Substitutions in a nanobody designed against prophage P1 protein 11

Target, prophage P1 protein 11, a phage transcription regulator from Bacilli (possibly a single domain): MNHSELIVNRMYEYMREQNITLNRLADLSGITASTLSNIVNRNSVPKADTLYKICIGLNISLTEFFNFPPYNEVKKD

Starting binder, a 118-residue nanobody (VHH): QVKLEESGGGLVQAGGSLRLSCAASGSTSSILYMGWFRQAPGKEREFVADINWLTGKKYYADSVKGRFTIYRDNYKNTVYLQMNSLKPEDTAVYYCNAFVPRGELDYWGQGTQVTVSS

Predicted complex (target, then binder):
Amino acid sequence: MNHSELIVNRMYEYMREQNITLNRLADLSGITASTLSNIVNRNSVPKADTLYKICIGLNISLTEFFNFPPYNEVKKD
Amino acid sequence: QVKLEESGGGLVQAGGSLRLSCAASGSTSSILYMGWFRQAPGKEREFVADINWLTGKKYYADSVKGRFTIYRDNYKNTVYLQMNSLKPEDTAVYYCNAFVPRGELDYWGQGTQVTVSS
């Protein structure tokens, strides 16, 4: 699984828990809907500043967002 | 794009067990959740259980917790629902569902009838 897919899956897990749409997340994050759409639909890996804004929109930290494998471990096989 | 085929439904006495299967084919690499909804006559379709295809995290409706178990086959794009301690109120058409984040698309099977007699 590539990094774009991992990030999108994690983002949708939080969206599901908060019952929010992609458009609502864009609004809460202060980024354009097209920016989020590119991340989801075109396998675009977001830059750290975009990820930070998404995490603000989800009301979580970058640390919590990435607290899952492989991002919470080092030197995986 | 994604096609879902359910099987395993049927008639069973109360207290009995059934196992449902759902095989996904087509463009399956983008599936995030795969699982089951059900619809009894005259009622809205309701969530039963699903599984995150990447992490394996499982979710259950309160009405089925402790009685139903969802799991996947690591070698196939197939999800199973083991239904134990069946009750007449579990009678419904069970629909397989797959969610794909790209385009926010839900895919549905044709449904399989589960009938639990008292």

The site comprised target helix residues L6, V8, N9, R10, Y12, E13, R16, E17, L22, V40 and N41, and loop residues M1 and F68. All structures and binding outcomes were computational estimates, and none was measured. Numbering was sequential along each chain, without an antibody scheme. Each set of substitutions was made in the binder on the working design, the best so far, initially the starting sequence.

(1) F99L replaced an aromatic CDR3 residue with a smaller aliphatic one. The starting design had no reliable pose, so the contacts of F99 were unknown. For this variant, predicted binding deteriorated. It too could not be placed, leaving the cause unexplained.

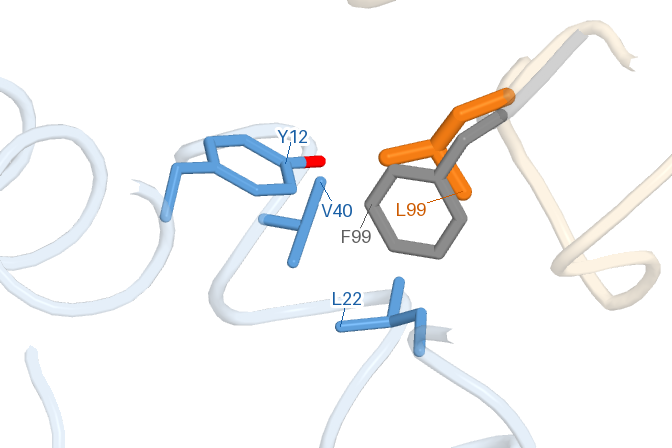
F99L near target Y12, L22 and V40, with the designs superposed and, as in all close-ups, the old side chain gray, the new one orange and target residues blue. Each close-up shows one of several predicted models, with close polar atoms joined by dashes; the description keeps to bonds found in a majority of the models.

(2) E104Y exchanged a CDR3 carboxylate, also without assignable contacts, for a phenol. With this substitution, the modelled complex was less stable. The pose remained uncertain and offered no explanation.

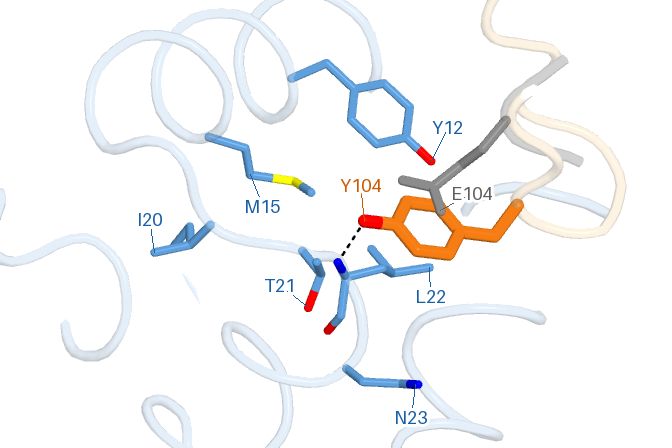
E104Y near target Y12, M15 and L22.

(3) R102Q shortened and neutralized another CDR3 residue whose partners were unknown. Predicted affinity improved, and this became the working design. A credible pose emerged, with Q102 hydrogen-bonded to the backbone of target V40 and resting against target N41. The amide may have helped to settle the loop there.

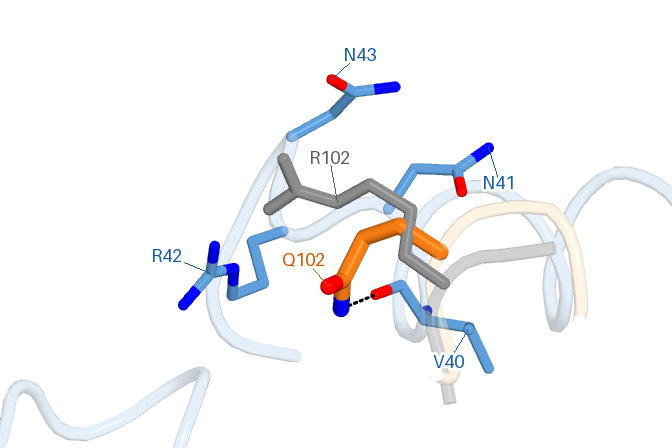
R102Q near target V40, N41 and R42.

(4) G103I added a branched side chain to a CDR3 glycine that only grazed target N41. Predicted binding deteriorated sharply, and the pose became uncertain. The loop may have needed backbone angles or a close approach that isoleucine could not provide.

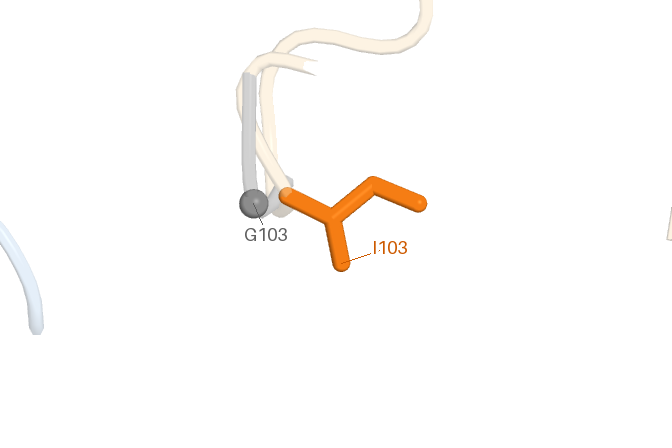
G103I, with the designs superposed and no target residue near enough to draw.

(5) D50Q removed the charge from a CDR2 residue that formed a salt bridge with target R16. The complex was computed to be less stable, and no dependable pose remained. A neutral amide was probably a poor replacement for the carboxylate facing this arginine.

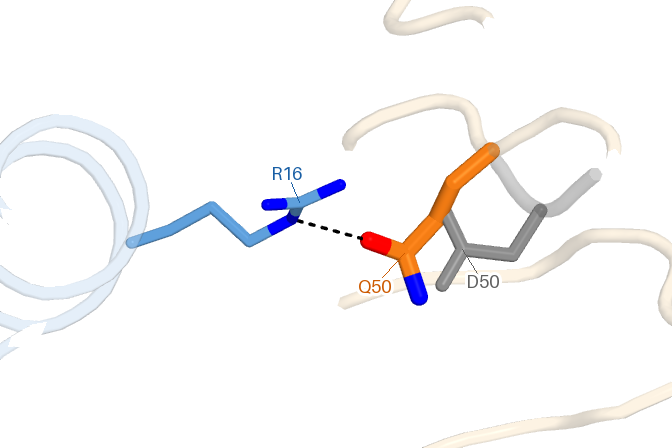
D50Q near target R16.

(6) Q102W put an indole in place of the CDR3 glutamine that bonded to the backbone of target V40 and lay against N41. Predicted affinity fell far below that of the working design. The binder could no longer be placed, perhaps because this polar spot could not accommodate a rigid, bulky ring.

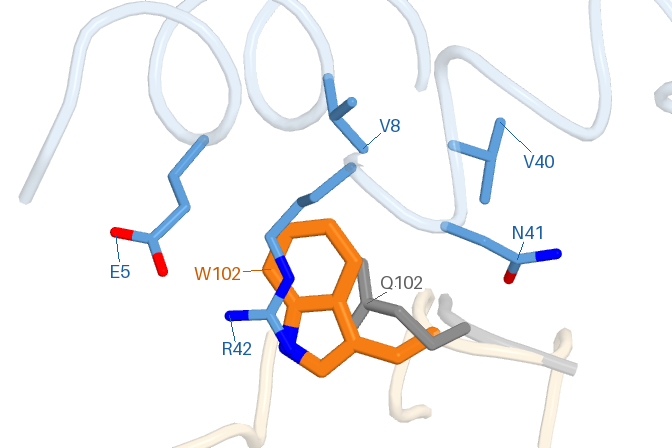
Q102W near target V40, N41 and R42.

(7) L32Y and N52K were introduced together. L32, in CDR1, had packed against target N9 and Y12, while N52, in CDR2, had hydrogen-bonded to target N9 and E13. Predicted binding weakened greatly, and the pose was unresolved. Both replacements were larger and could have crowded the target helix, but their effects were not separable.

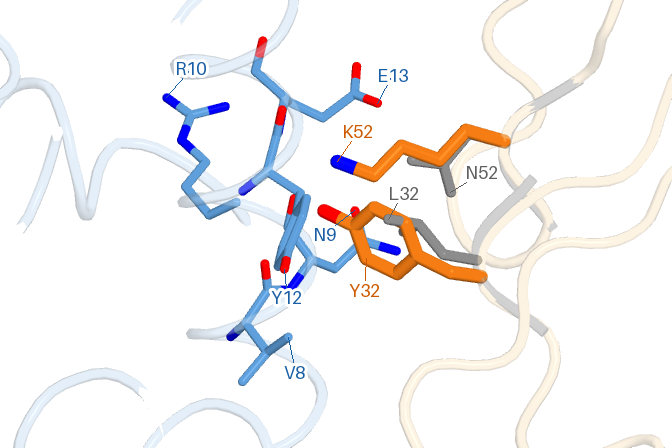
L32Y and N52K near target N9, Y12 and E13, with the designs superposed.

(8) N52R lengthened the same CDR2 partner of target N9 and E13, and E104D shortened a CDR3 residue that hydrogen-bonded to target Y12. The modelled complex was much less stable and lacked a reliable pose. Arginine may have been too long, aspartate too short to reach the tyrosine, or both.

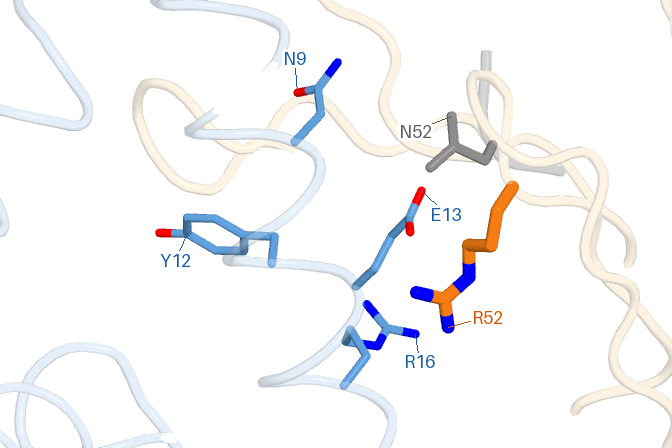
N52R near target N9, Y12, E13 and R16.

(9) Q102R restored the original arginine in place of the glutamine contacting target V40 and N41, while E104N replaced the acid bonded to target Y12 with a shorter amide. Predicted affinity declined, and the pose was uncertain. Either could have contributed, since arginine had already fared worse than glutamine in design 3's comparison and asparagine lacked glutamate's reach and charge.

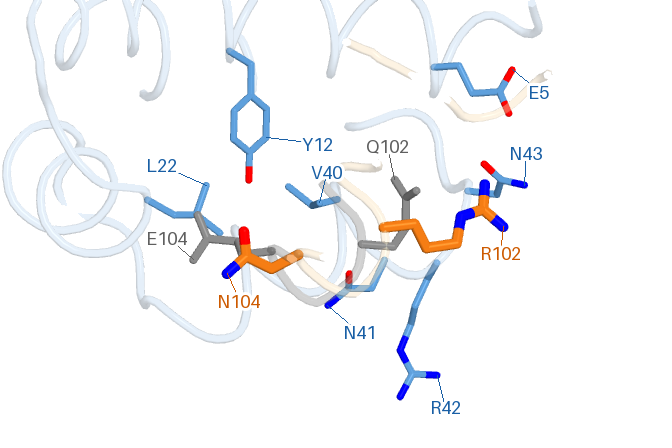
Q102R and E104N near target Y12, V40 and N41.

(10) N52S shrank the CDR2 residue bonded to target N9 and E13, and Q102R again replaced the glutamine at target V40 and N41. Predicted binding improved greatly, and both substitutions were carried forward. S52 kept the hydrogen bond to E13 but not to N9, and R102 lay against N41 without the bond to V40. Binder L54 left target M1 for R10 and F68, and binder T55 came to rest on target E13. Because this sequence differed from the start only by N52S, serine was the likely source of the gain, perhaps letting CDR2 sit closer to the helix.

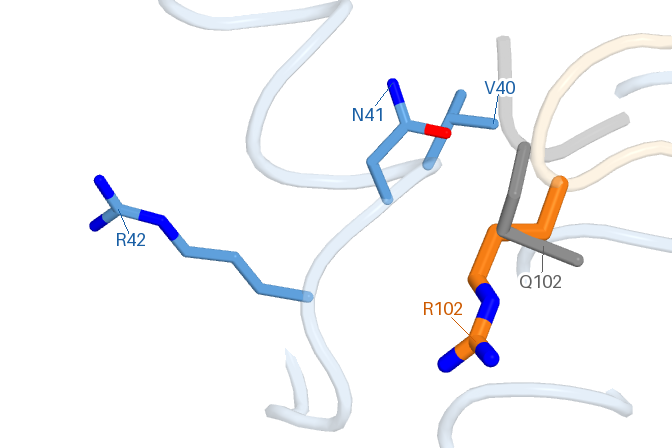
Q102R near target V40, N41 and R42.

(11) S52K replaced the small CDR2 hydroxyl bonded to target E13 with a long cationic side chain. The complex was computed to be much less stable, with no trustworthy pose. Although lysine could in principle pair with E13, this result and designs 7, 8 and 10 suggested that small size mattered more here than complementary charge.

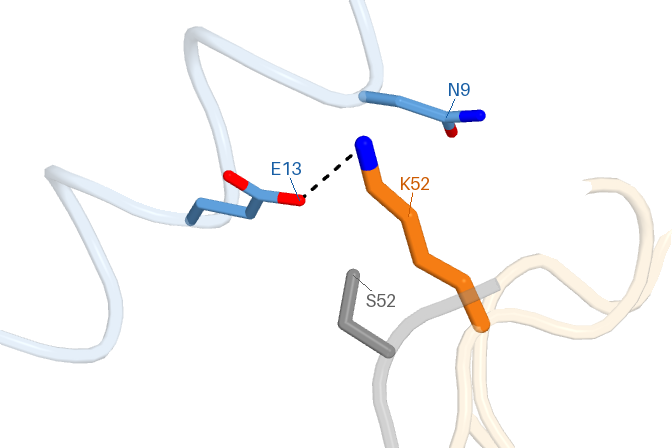
S52K near target N9 and E13.

(12) Y33F removed the hydroxyl from a CDR1 ring that lay against target R16. Predicted affinity rose, and the variant became the working design. F33 packed against target Y12 and E13 as well as R16. Target E13 also gained packing from binder S52, a hydrogen bond from the backbone of binder T55, and one to its own backbone from binder Y59, which gave up its bond to target E17. Without the hydroxyl, the ring probably seated more snugly and drew CDR2 in.

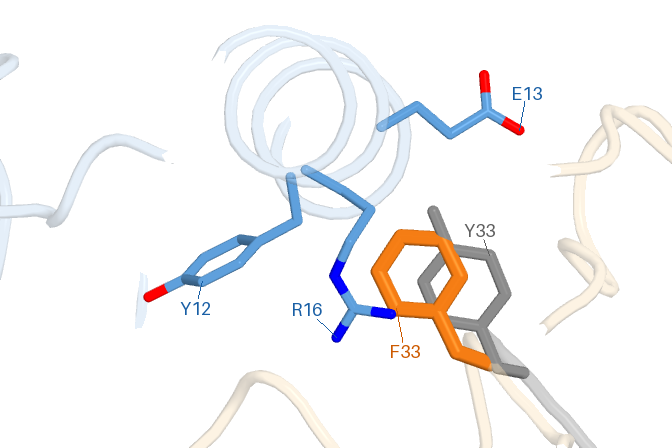
Y33F near target Y12, E13 and R16.

(13) F33M exchanged that ring, which spanned target Y12, E13 and R16, for a flexible thioether. Predicted binding deteriorated. M33 touched only R16, and binder Y59 lost both its bond to the E13 backbone and its packing on R16. Hydrophobicity alone seemed insufficient without the ring's breadth and rigidity.

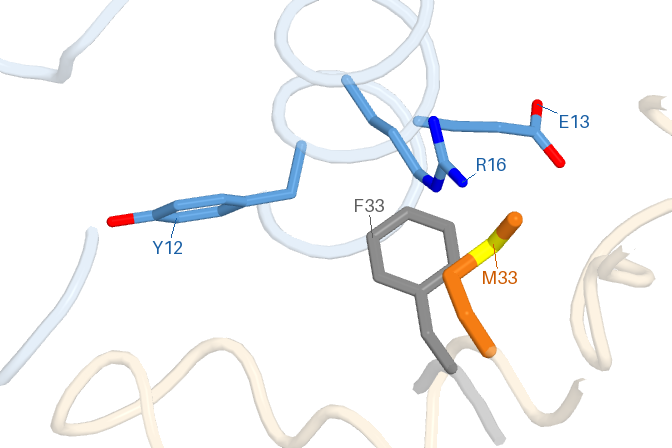
F33M near target Y12, E13 and R16.

(14) P101R placed a long, charged side chain where a CDR3 proline had packed against target Y12. The modelled complex was far less stable and its pose uncertain. Added bulk, added charge or loss of the proline's backbone constraint could have been responsible.

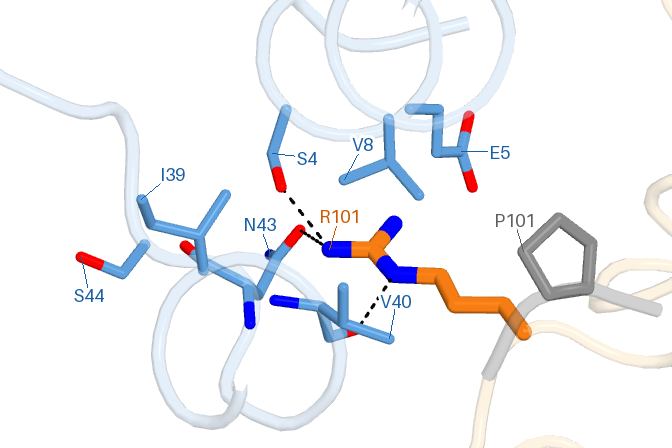
P101R near target E5, V8 and V40.

(15) P101L gave the same partner of target Y12 a larger, still nonpolar side chain. Predicted affinity dropped steeply, and the binder could not be placed. Charge was therefore unlikely to be the whole explanation for design 14.

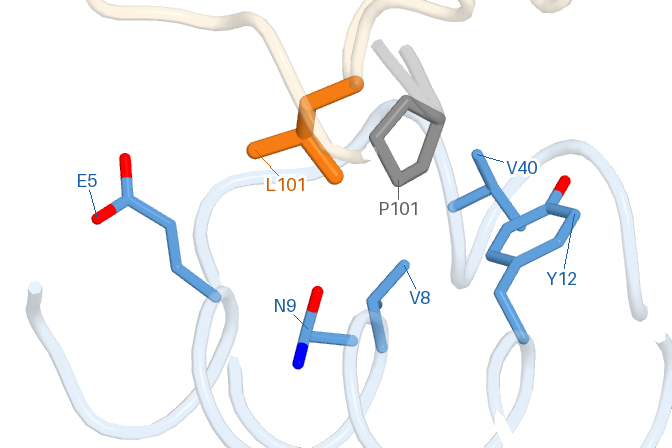
P101L near target V8, N9 and Y12.

(16) P101S replaced the proline beside target Y12 with a small polar residue. Predicted binding was much weaker, again without a reliable pose. With charged, hydrophobic and small replacements all faring poorly, the proline ring probably served both to shape CDR3 and to fit against the tyrosine.

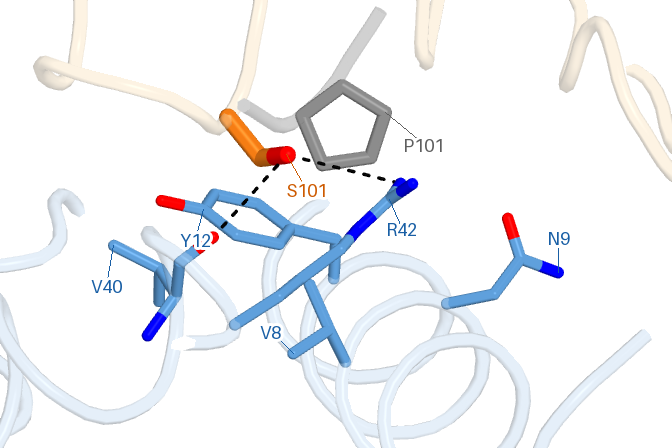
P101S near target V8, Y12 and V40.

(17) L32F and Y59W enlarged two residues. L32, in CDR1, had packed against target N9 and Y12; Y59, in CDR2, had bonded to the backbone of target E13 and lain against R16 and E17. The complex was computed to be much less stable. F32 touched target E5 and N9 but not Y12. W59 packed against E13 and R16 and hydrogen-bonded to E17 instead of the E13 backbone, while binder P101 gained contact with target V8. The new contacts apparently did not repay those lost, though neither substitution could be blamed alone.

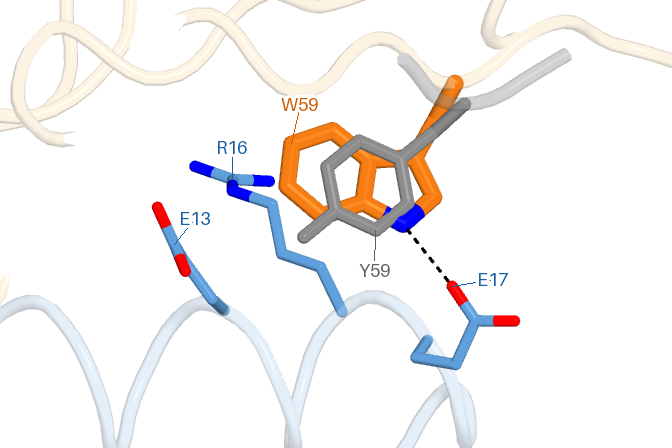
Y59W near target E13, R16 and E17.

The best overall was design 12, which differed from the start by Y33F and N52S. It had a confidently modelled interface and far better predicted binding than the starting nanobody.

Final binder: QVKLEESGGGLVQAGGSLRLSCAASGSTSSILFMGWFRQAPGKEREFVADISWLTGKKYYADSVKGRFTIYRDNYKNTVYLQMNSLKPEDTAVYYCNAFVPRGELDYWGQGTQVTVSS

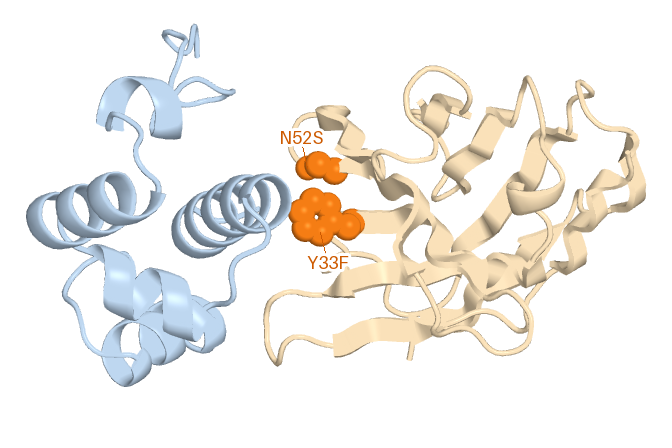
The final complex, with the target pale blue, the binder pale orange and side chains differing from the start as orange spheres.

The predictions favored a close fit along the target helix bearing N9, Y12, E13, R16 and E17. Target E13 was best served by a small hydrogen-bonding residue at binder position 52, supported by T55 and Y59, and by a plain phenyl ring at position 33 that also covered target Y12 and R16. Binder D50 supplied the negative charge for target R16. Binder K57 paired with target E17, and L54 lay against target M1, N9, R10, E13 and F68, although neither was varied.

Target Y12 was surrounded by the nonpolar binder residues L32, F99 and P101 and hydrogen-bonded by E104. At target N41, the models favored glycine at binder position 103 and a flexible polar residue at 102; glutamine outperformed arginine there alongside N52 but was not tested with S52.

The predictions argued against long basic residues at 52, neutralizing D50, methionine at 33, leucine at 99, tyrosine at 104, bulky hydrophobic residues at 102 or 103, and every tested replacement of P101. Aromatics at 32, tryptophan at 59 and shorter side chains at 104 were disfavored only in pairs, so their individual costs remained uncertain.